The target is holo-[acyl-carrier-protein] synthase from the PVC group.

Target sequence: MKGRGIRGIGIDLVENDRMEAVIERWGARFKDKVFSPAEQAYCDSKGFPAQHYAGRFAIKEAVTKALGTGMGPLVAWRDIEVERDENTGAPSVRLSPRVRRMIGSGEILVSLSHTRRYAVAQALWIAPASRQRGGSRN

Starting binder: SDDDDEEDKKFMKRIAIRALTEGLAKYLAEGGKLTLKKAKKINKKEQKELWGADFTVDIDDDEIKKLIKGLKALQ

Predicted starting complex, target first:
Amino acid sequence: MKGRGIRGIGIDLVENDRMEAVIERWGARFKDKVFSPAEQAYCDSKGFPAQHYAGRFAIKEAVTKALGTGMGPLVAWRDIEVERDENTGAPSVRLSPRVRRMIGSGEILVSLSHTRRYAVAQALWIAPASRQRGGSRN
Amino acid sequence: SDDDDEEDKKFMKRIAIRALTEGLAKYLAEGGKLTLKKAKKINKKEQKELWGADFTVDIDDDEIKKLIKGLKALQ
């Protein structure tokens, strides 16, 4: 437990059916712009792929909102890779070098929940620890 | 329904703006000079890649100018 500040918070809600409709109409064009090959392989392996695509899209949007306070859409979808912990099933994100530079040693924490109709994602941007105990100037 | 159509348009516009932002950021990172004229060309290219030839989402000059300003401020 560390005294770290929250720099930003984001939330996004995506309708599974709306994601399904976009994927059905635009197919690989849309998917390749937004999702990595690994993300697509994961989602396409599921019985209801649109739910999982909606989840990953919601996570990417929530992260962007947490990072982009007042600046508009400065973070691209492909800057954010959604991963899944094999042991817990919990989502996490891997950030591109560009976004990593934006936040330094800060952290992005994400959470996802979904029903049959919706995916909801939250993101927290946690500031780097400000302590310098190991490097004290005394 | 008409409400669903409006929400679909909003969703596609979110997608189009994010794709444009990605294209502008890449061009800037490659050393390009972002003008409104160049950004409009990038928008046309990105939308064609995203939707194909027969569909576009309108992103007006003022919206594009705001994106350019935001990206330049981050350099």

Every structure and outcome here is a computed prediction, and none comes from an experiment.

## Trial 1

Q: The starting binder is the first reference. Its R18 (helix 1) pairs with target E61 and touches T64, V75 and W77; its E46 (helix 2) pairs with target K33. What do R18→Q and E46→A do?

A: The variant is predicted to bind worse, with no reliable placement, and is dropped. Losing both salt bridges probably contributes.

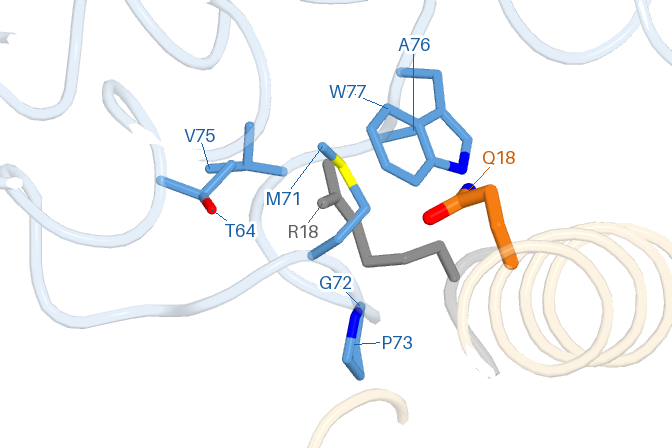
R18→Q near target T64, V75 and W77, with the old side chain gray, the new one orange and target residues blue. Only one of the repeated predictions is pictured each time, with dashes for its possible hydrogen bonds; the description keeps to bonds found in a majority of the models.

## Trial 2

Q: In binder helix 1, T21 rests against target P73, while L28 has no lasting contact. What follows from T21→V and L28→M?

A: This design scores far above the reference and replaces it. V21 meets target L74, V75 and A76, and binder I15 and R18 gain hydrogen bonds involving target W77 and G72. M28 makes no lasting contact, so exchanging threonine's hydroxyl for a methyl beside a nonpolar loop is the likelier cause.

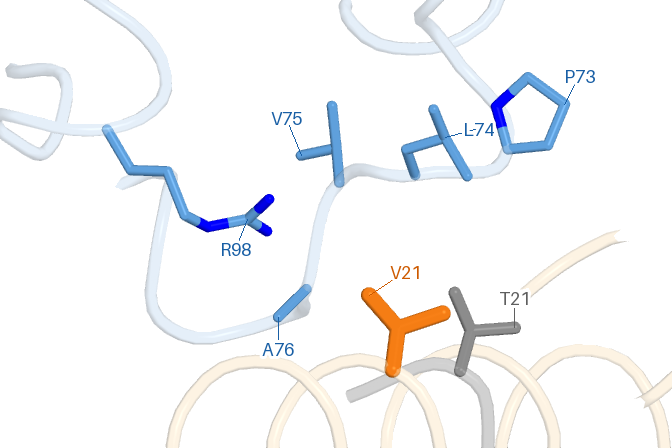
T21→V beside target P73, L74, V75 and A76.

## Trial 3

Q: Binder D3 makes no lasting contact and M12 grazes target W26, both from helix 1; L71 (helix 3) touches target L74. How do D3→E, M12→L and L71→F fare?

A: They are predicted to bind better, and all three enter the reference. L12 settles against target W26, F71 keeps the contact with target L74, and E3 stays free. Closer nonpolar packing may explain the gain.

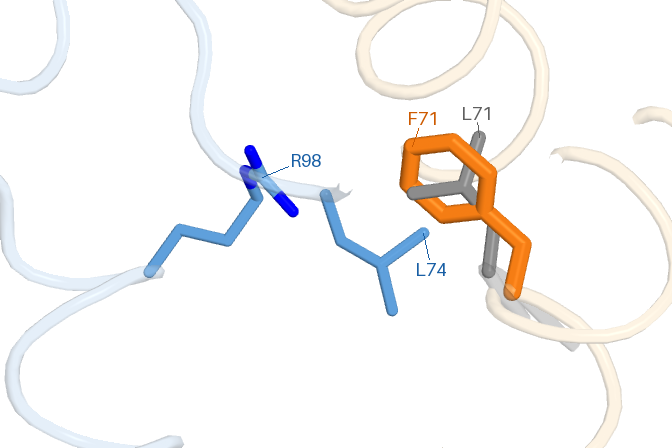
L71→F with target L74 and R98.

## Trial 4

Q: Binder R18 links target E61 to the G72–W77 stretch, and binder W51 (helix 2) lies against target W26. What about R18→D with W51→H?

A: The pair scores far below the reference, with no dependable pose. Aspartate would likely repel target E61, and histidine offers W26 less surface.

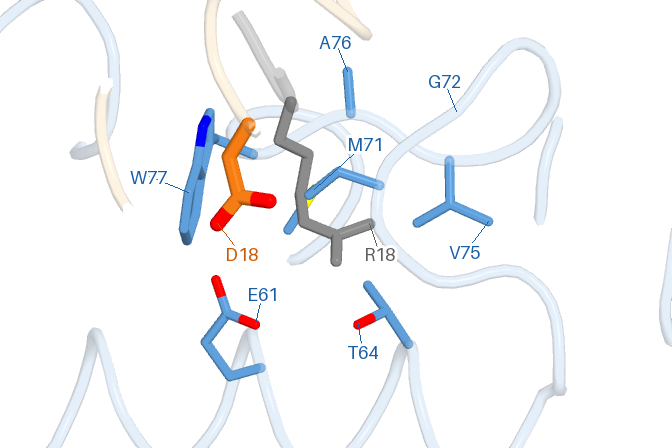
R18→D near target E61, T64 and W77.

## Trial 5

Q: In binder helix 1, D4 brushes target R18 and I15 contacts target F30, F57 and W77; the binder's loop residue F55 touches target W26. What do D4→S, I15→K and F55→D bring?

A: Predicted binding is far worse, and the pose is uncertain. Two charges replace nonpolar groups facing aromatic rings, where shedding water is probably costly.

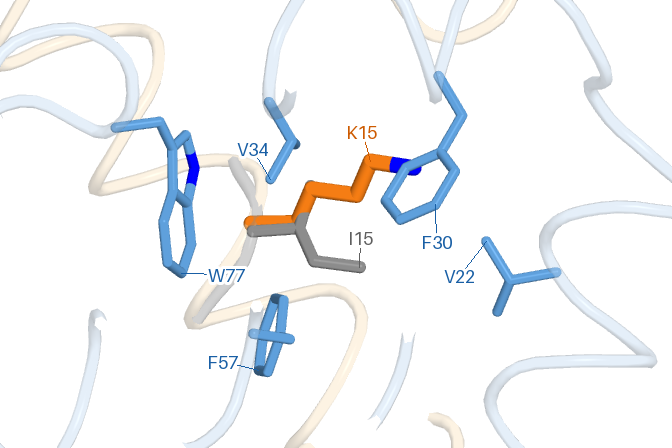
I15→K, overlaid on the reference pose, near target F30, F57 and W77.

## Trial 6

Q: Binder R18 bonds with target E61 and T64, and binder L50 (helix 2) touches target F30 and K33. How do R18→K and L50→F compare?

A: They score below the reference. F50 adds target V34, while K18 keeps hydrogen bonds to the target's G72 and V75 backbone but loses E61 and T64. Lysine's single amino group apparently cannot span the partners that arginine's branched tip reaches.

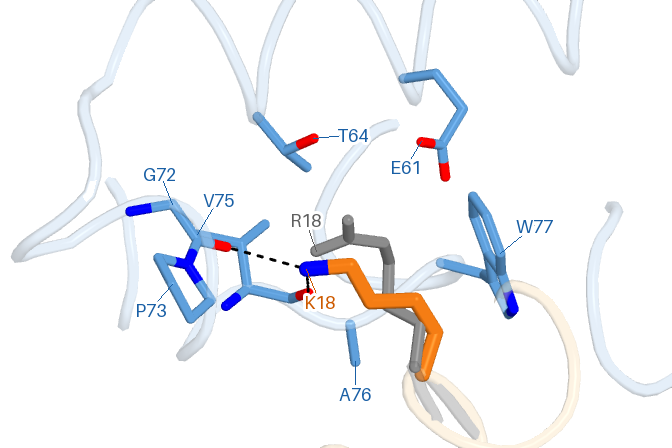
R18→K among target E61, T64, G72 and V75.

## Trial 7

Q: Binder R14 (helix 1) forms salt bridges with target D12 and E61, and binder E46 with target K33. What happens with R14→K and E46→L?

A: The variant scores about level with the reference, which stays. K14 keeps only D12, L46 just skims K33, and binder L50 loses target F30. The two lost salt bridges seem dispensable here.

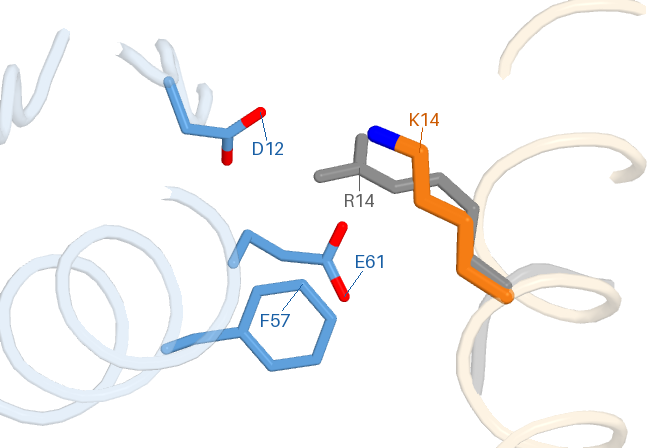
R14→K with target D12, F57 and E61.

## Trial 8

Q: Binder L12 touches target W26, V21 meets target L74–A76, and F71 contacts target L74. What comes of the reversions L12→M, V21→T and F71→L?

A: The result falls far below the reference. M12 still touches W26, but L71 only grazes the target, T21 returns to P73, and the hydrogen bonds gained in trial 2 vanish. This suggests valine helps seat helix 1, though it is not tested alone.

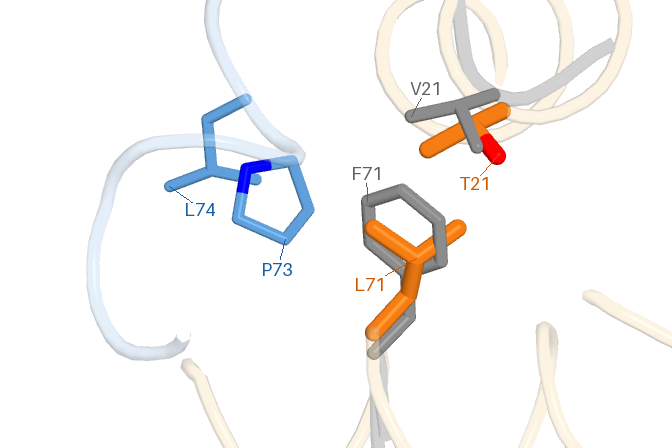
V21→T and F71→L near target P73 and L74, with the old binder overlaid on the new pose.

## Trial 9

Q: Binder E22 (helix 1) touches target A76 and R78; binder E49 (helix 2) pairs with target K33 and bonds to R29 through the backbone. What is the effect of E22→V and E49→K?

A: The variant is predicted to bind far worse. V22 loses R78, and K49 keeps the backbone bond but loses the salt bridge. These basic target residues probably prefer acidic neighbors.

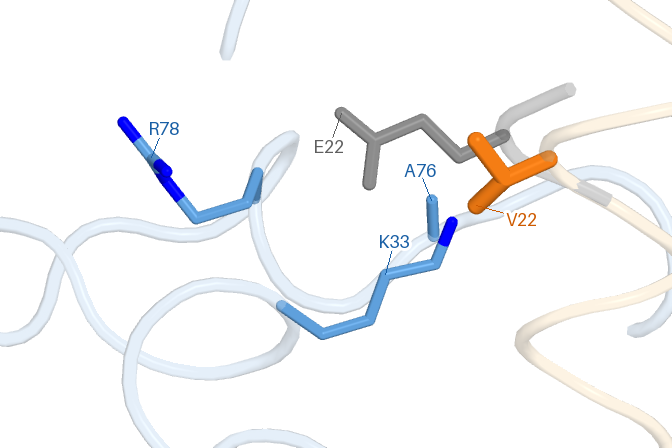
E22→V with target K33, A76 and R78.

## Trial 10

Q: Binder L50 contacts target F30 and K33, G52 (loop) grazes target R29, and L67 (helix 3) brushes target P73 and L74. What about L50→K, G52→A and L67→V?

A: The set scores far below the reference and cannot be placed reliably. Lysine may suit neither nonpolar F30 nor positive K33, and alanine could strain the binder's loop.

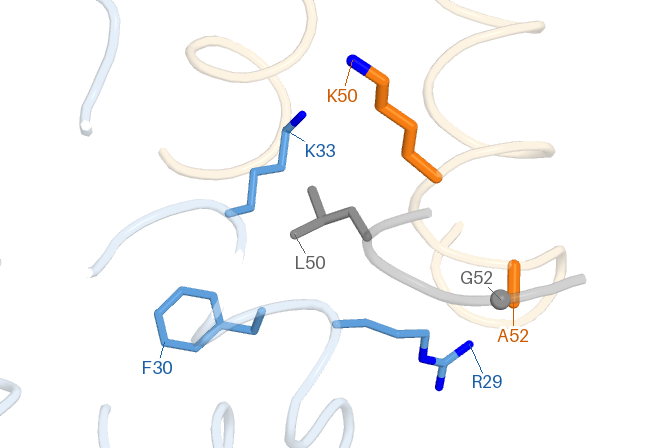
L50→K and G52→A near target R29, F30 and K33.

## Trial 11

Q: Binder F11 (helix 1) nestles among target V14, R18, M19, V22 and F57. Binder R18 pairs with target E61, and V21 meets target L74–A76. How do F11→N, R18→Y and V21→L fare?

A: Binding is predicted to be far worse, with no trustworthy pose. Asparagine gives up a large nonpolar surface, tyrosine lacks the charge, and leucine may crowd the loop; any could matter.

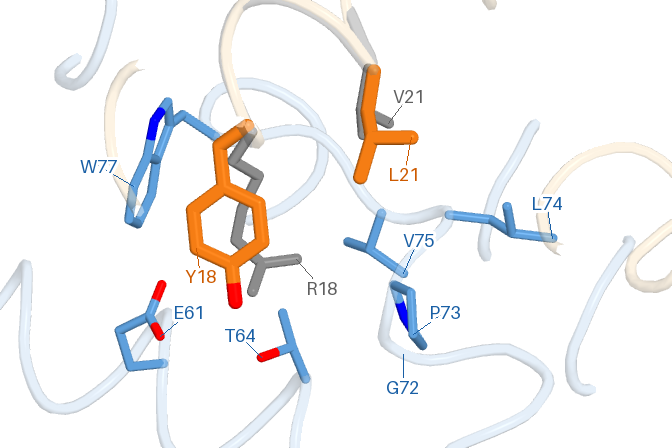
R18→Y and V21→L, overlaid on the reference pose, near target E61, L74, V75 and W77.

## Trial 12

Q: Binder R18 reaches target E61 and T64, and binder E22 lies by target A76 and R78. What do R18→Y and E22→Y do?

A: They score far below the reference, and no clear pose emerges. Neutral, rigid rings probably substitute poorly for flexible side chains facing opposite charges.

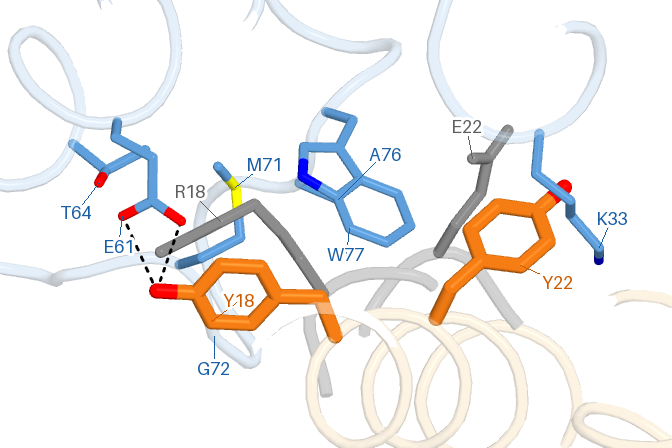
R18→Y and E22→Y near target E61, T64, A76 and W77.

## Trial 13

Q: Binder F11 fills the patch around target M19 and F57, R14 pairs with target D12 and E61, and F71 touches target L74. What follows from F11→L, R14→Q and F71→Y?

A: Predicted binding is far worse. L11 retains only target R18 and F57. Q14 hydrogen-bonds to E61 but forms no salt bridge, and Y71 adds a bond to the target's L74 backbone. Lost packing and charge plausibly outweigh the new bonds.

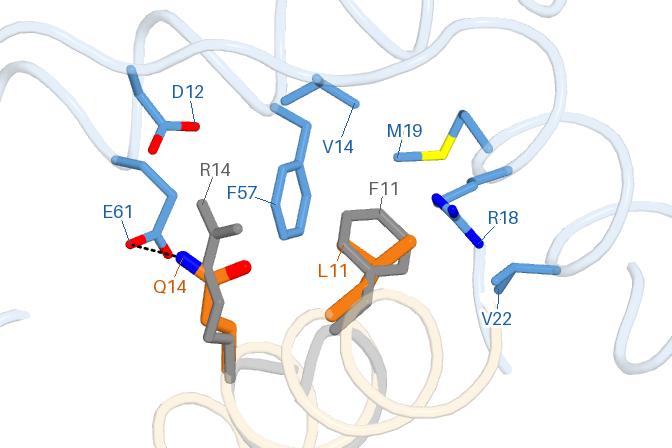
F11→L and R14→Q with target D12, M19, F57 and E61.

## Trial 14

Q: Binder E7 (helix 1) skims target R18, binder R18 pairs with target E61, and binder K48 (helix 2) has a backbone bond to target R29. What about E7→W, R18→Y and K48→L?

A: This variant lands far below the reference, its placement unresolved. All three variants carrying Y18 end this way, making it the main suspect.

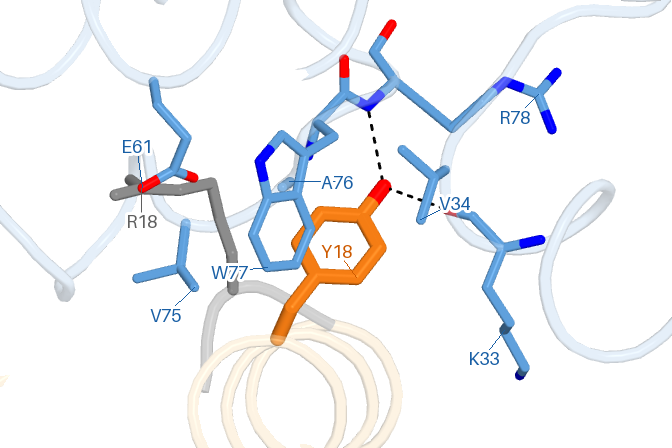
R18→Y near target E61, V75, A76 and W77.

## Trial 15

Q: Binder F11 sits by target V14 and F57, L50 by target F30, and F71 by target L74. How do F11→Y, L50→Q and F71→E compare?

A: They are predicted to bind far worse, and the binder shifts. Y11 keeps most neighbors, Q50 loses F30, and E71 has no lasting contact. Added polarity at nonpolar sites probably costs more than new salt bridges to target R25 repay.

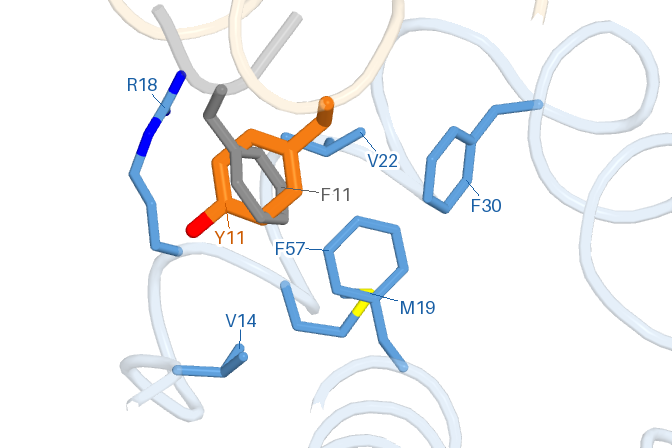
F11→Y among target V14, M19, V22 and F57.

## Trial 16

Q: Binder I15 contacts target F30 and F57, F55 touches target W26, and F71 meets target L74. What comes of I15→R, F55→I and F71→Y?

A: The design scores far below the reference, without a credible pose. As with lysine, a long charged residue at position 15 likely fits this aromatic patch badly, though F55 changes in both trials too.

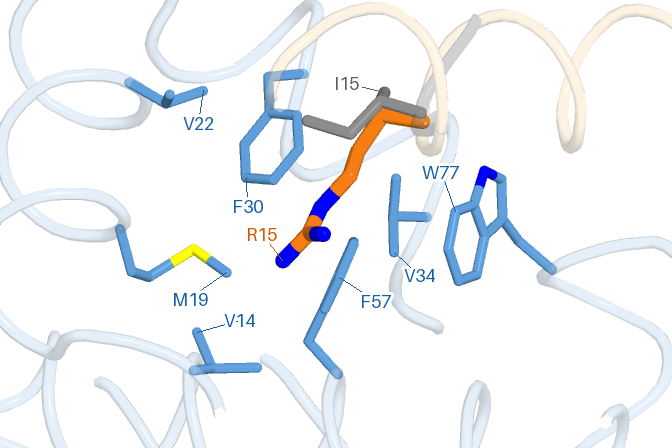
I15→R, overlaid on the reference pose, near target F30, F57 and W77.

## Trial 17

Q: Binder E46 pairs with target K33, W51 lies against target W26, and binder L74 (helix 3) touches target L74 and M102. What happens with E46→D, W51→L and L74→I?

A: Far worse binding is predicted. D46 hardly reaches K33, while L51 and I74 keep their partners. Binder R18 loses its salt bridge to target E61, which may matter, but the local contacts do not explain that loss.

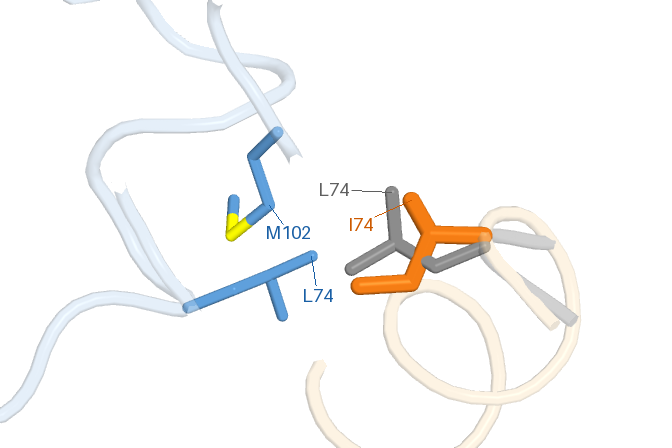
Binder L74→I with target L74 and M102.

## Trial 18

Q: Binder Y27 (helix 1) and T56 (loop) lack lasting contacts, and F71 touches target L74. What do Y27→F, T56→S and F71→L bring?

A: Predicted binding is essentially unchanged, so the reference stays. F27 and S56 remain free and L71 still meets target L74, suggesting that position 71 need not be aromatic.

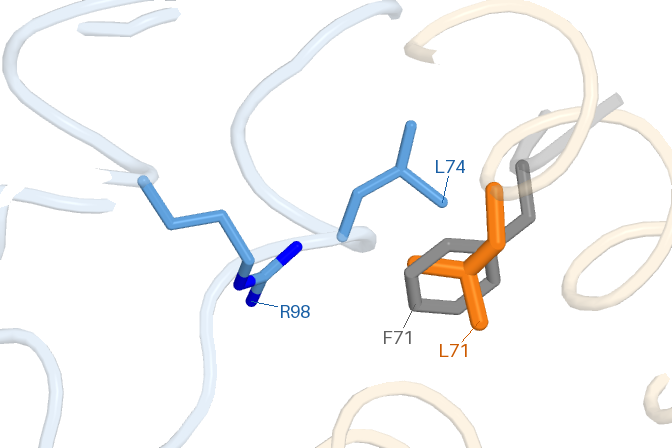
F71→L with target L74 and R98.

## Trial 19

Q: Binder K38 (helix 2) has no lasting contact; in helix 3, G70 grazes target L74 and F71 rests against it. How do K38→E, G70→A and F71→L fare?

A: The variant scores below the reference. E38 and A70 make no lasting contact, L71 only brushes the target, and binder R18 and V21 lose packing against target V75. Since leucine was tolerated in trial 18, the other replacements or their combination with it are likelier causes.

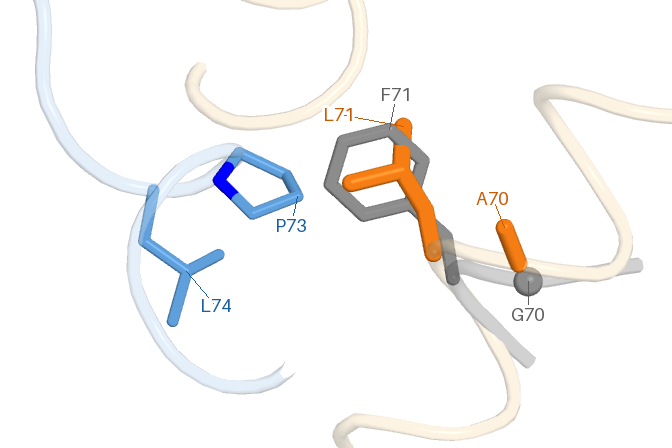
F71→L and G70→A near target P73 and L74, with the old binder overlaid on the new pose.

## The final design

The best design comes from trial 3 and carries D3→E, M12→L, T21→V, L28→M and L71→F. It is predicted to bind far better than the start, with a confidently modelled interface.

Final binder: SDEDDEEDKKFLKRIAIRALVEGLAKYMAEGGKLTLKKAKKINKKEQKELWGADFTVDIDDDEIKKLIKGFKALQ

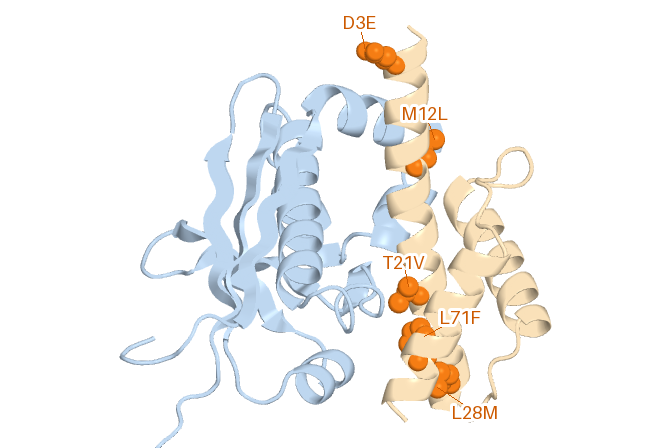
The final complex, with the target pale blue, the binder pale orange and side chains differing from the start as orange spheres.

## What this target wants

Although replacements were never tested singly, the predictions favor an interface built on binder helix 1. Arginine at 18 joins target E61, T64 and the G72–W77 stretch, and valine at 21 fits beside it. Phenylalanine at 11, leucine at 12 and isoleucine at 15 cover the nonpolar surface around target V22, W26, F30 and F57. Position 14 takes arginine or lysine opposite target D12.

They also favor binder L50, W51 and F55 around target F30 and W26, phenylalanine or leucine at 71 against target L74, and glutamates at 22 and 49 near target R78 and K33. Binder E46 appears more expendable.

The predictions argue against replacing binder R18, even with lysine, against charged or polar groups at the nonpolar contacts, and against a positive charge facing target K33.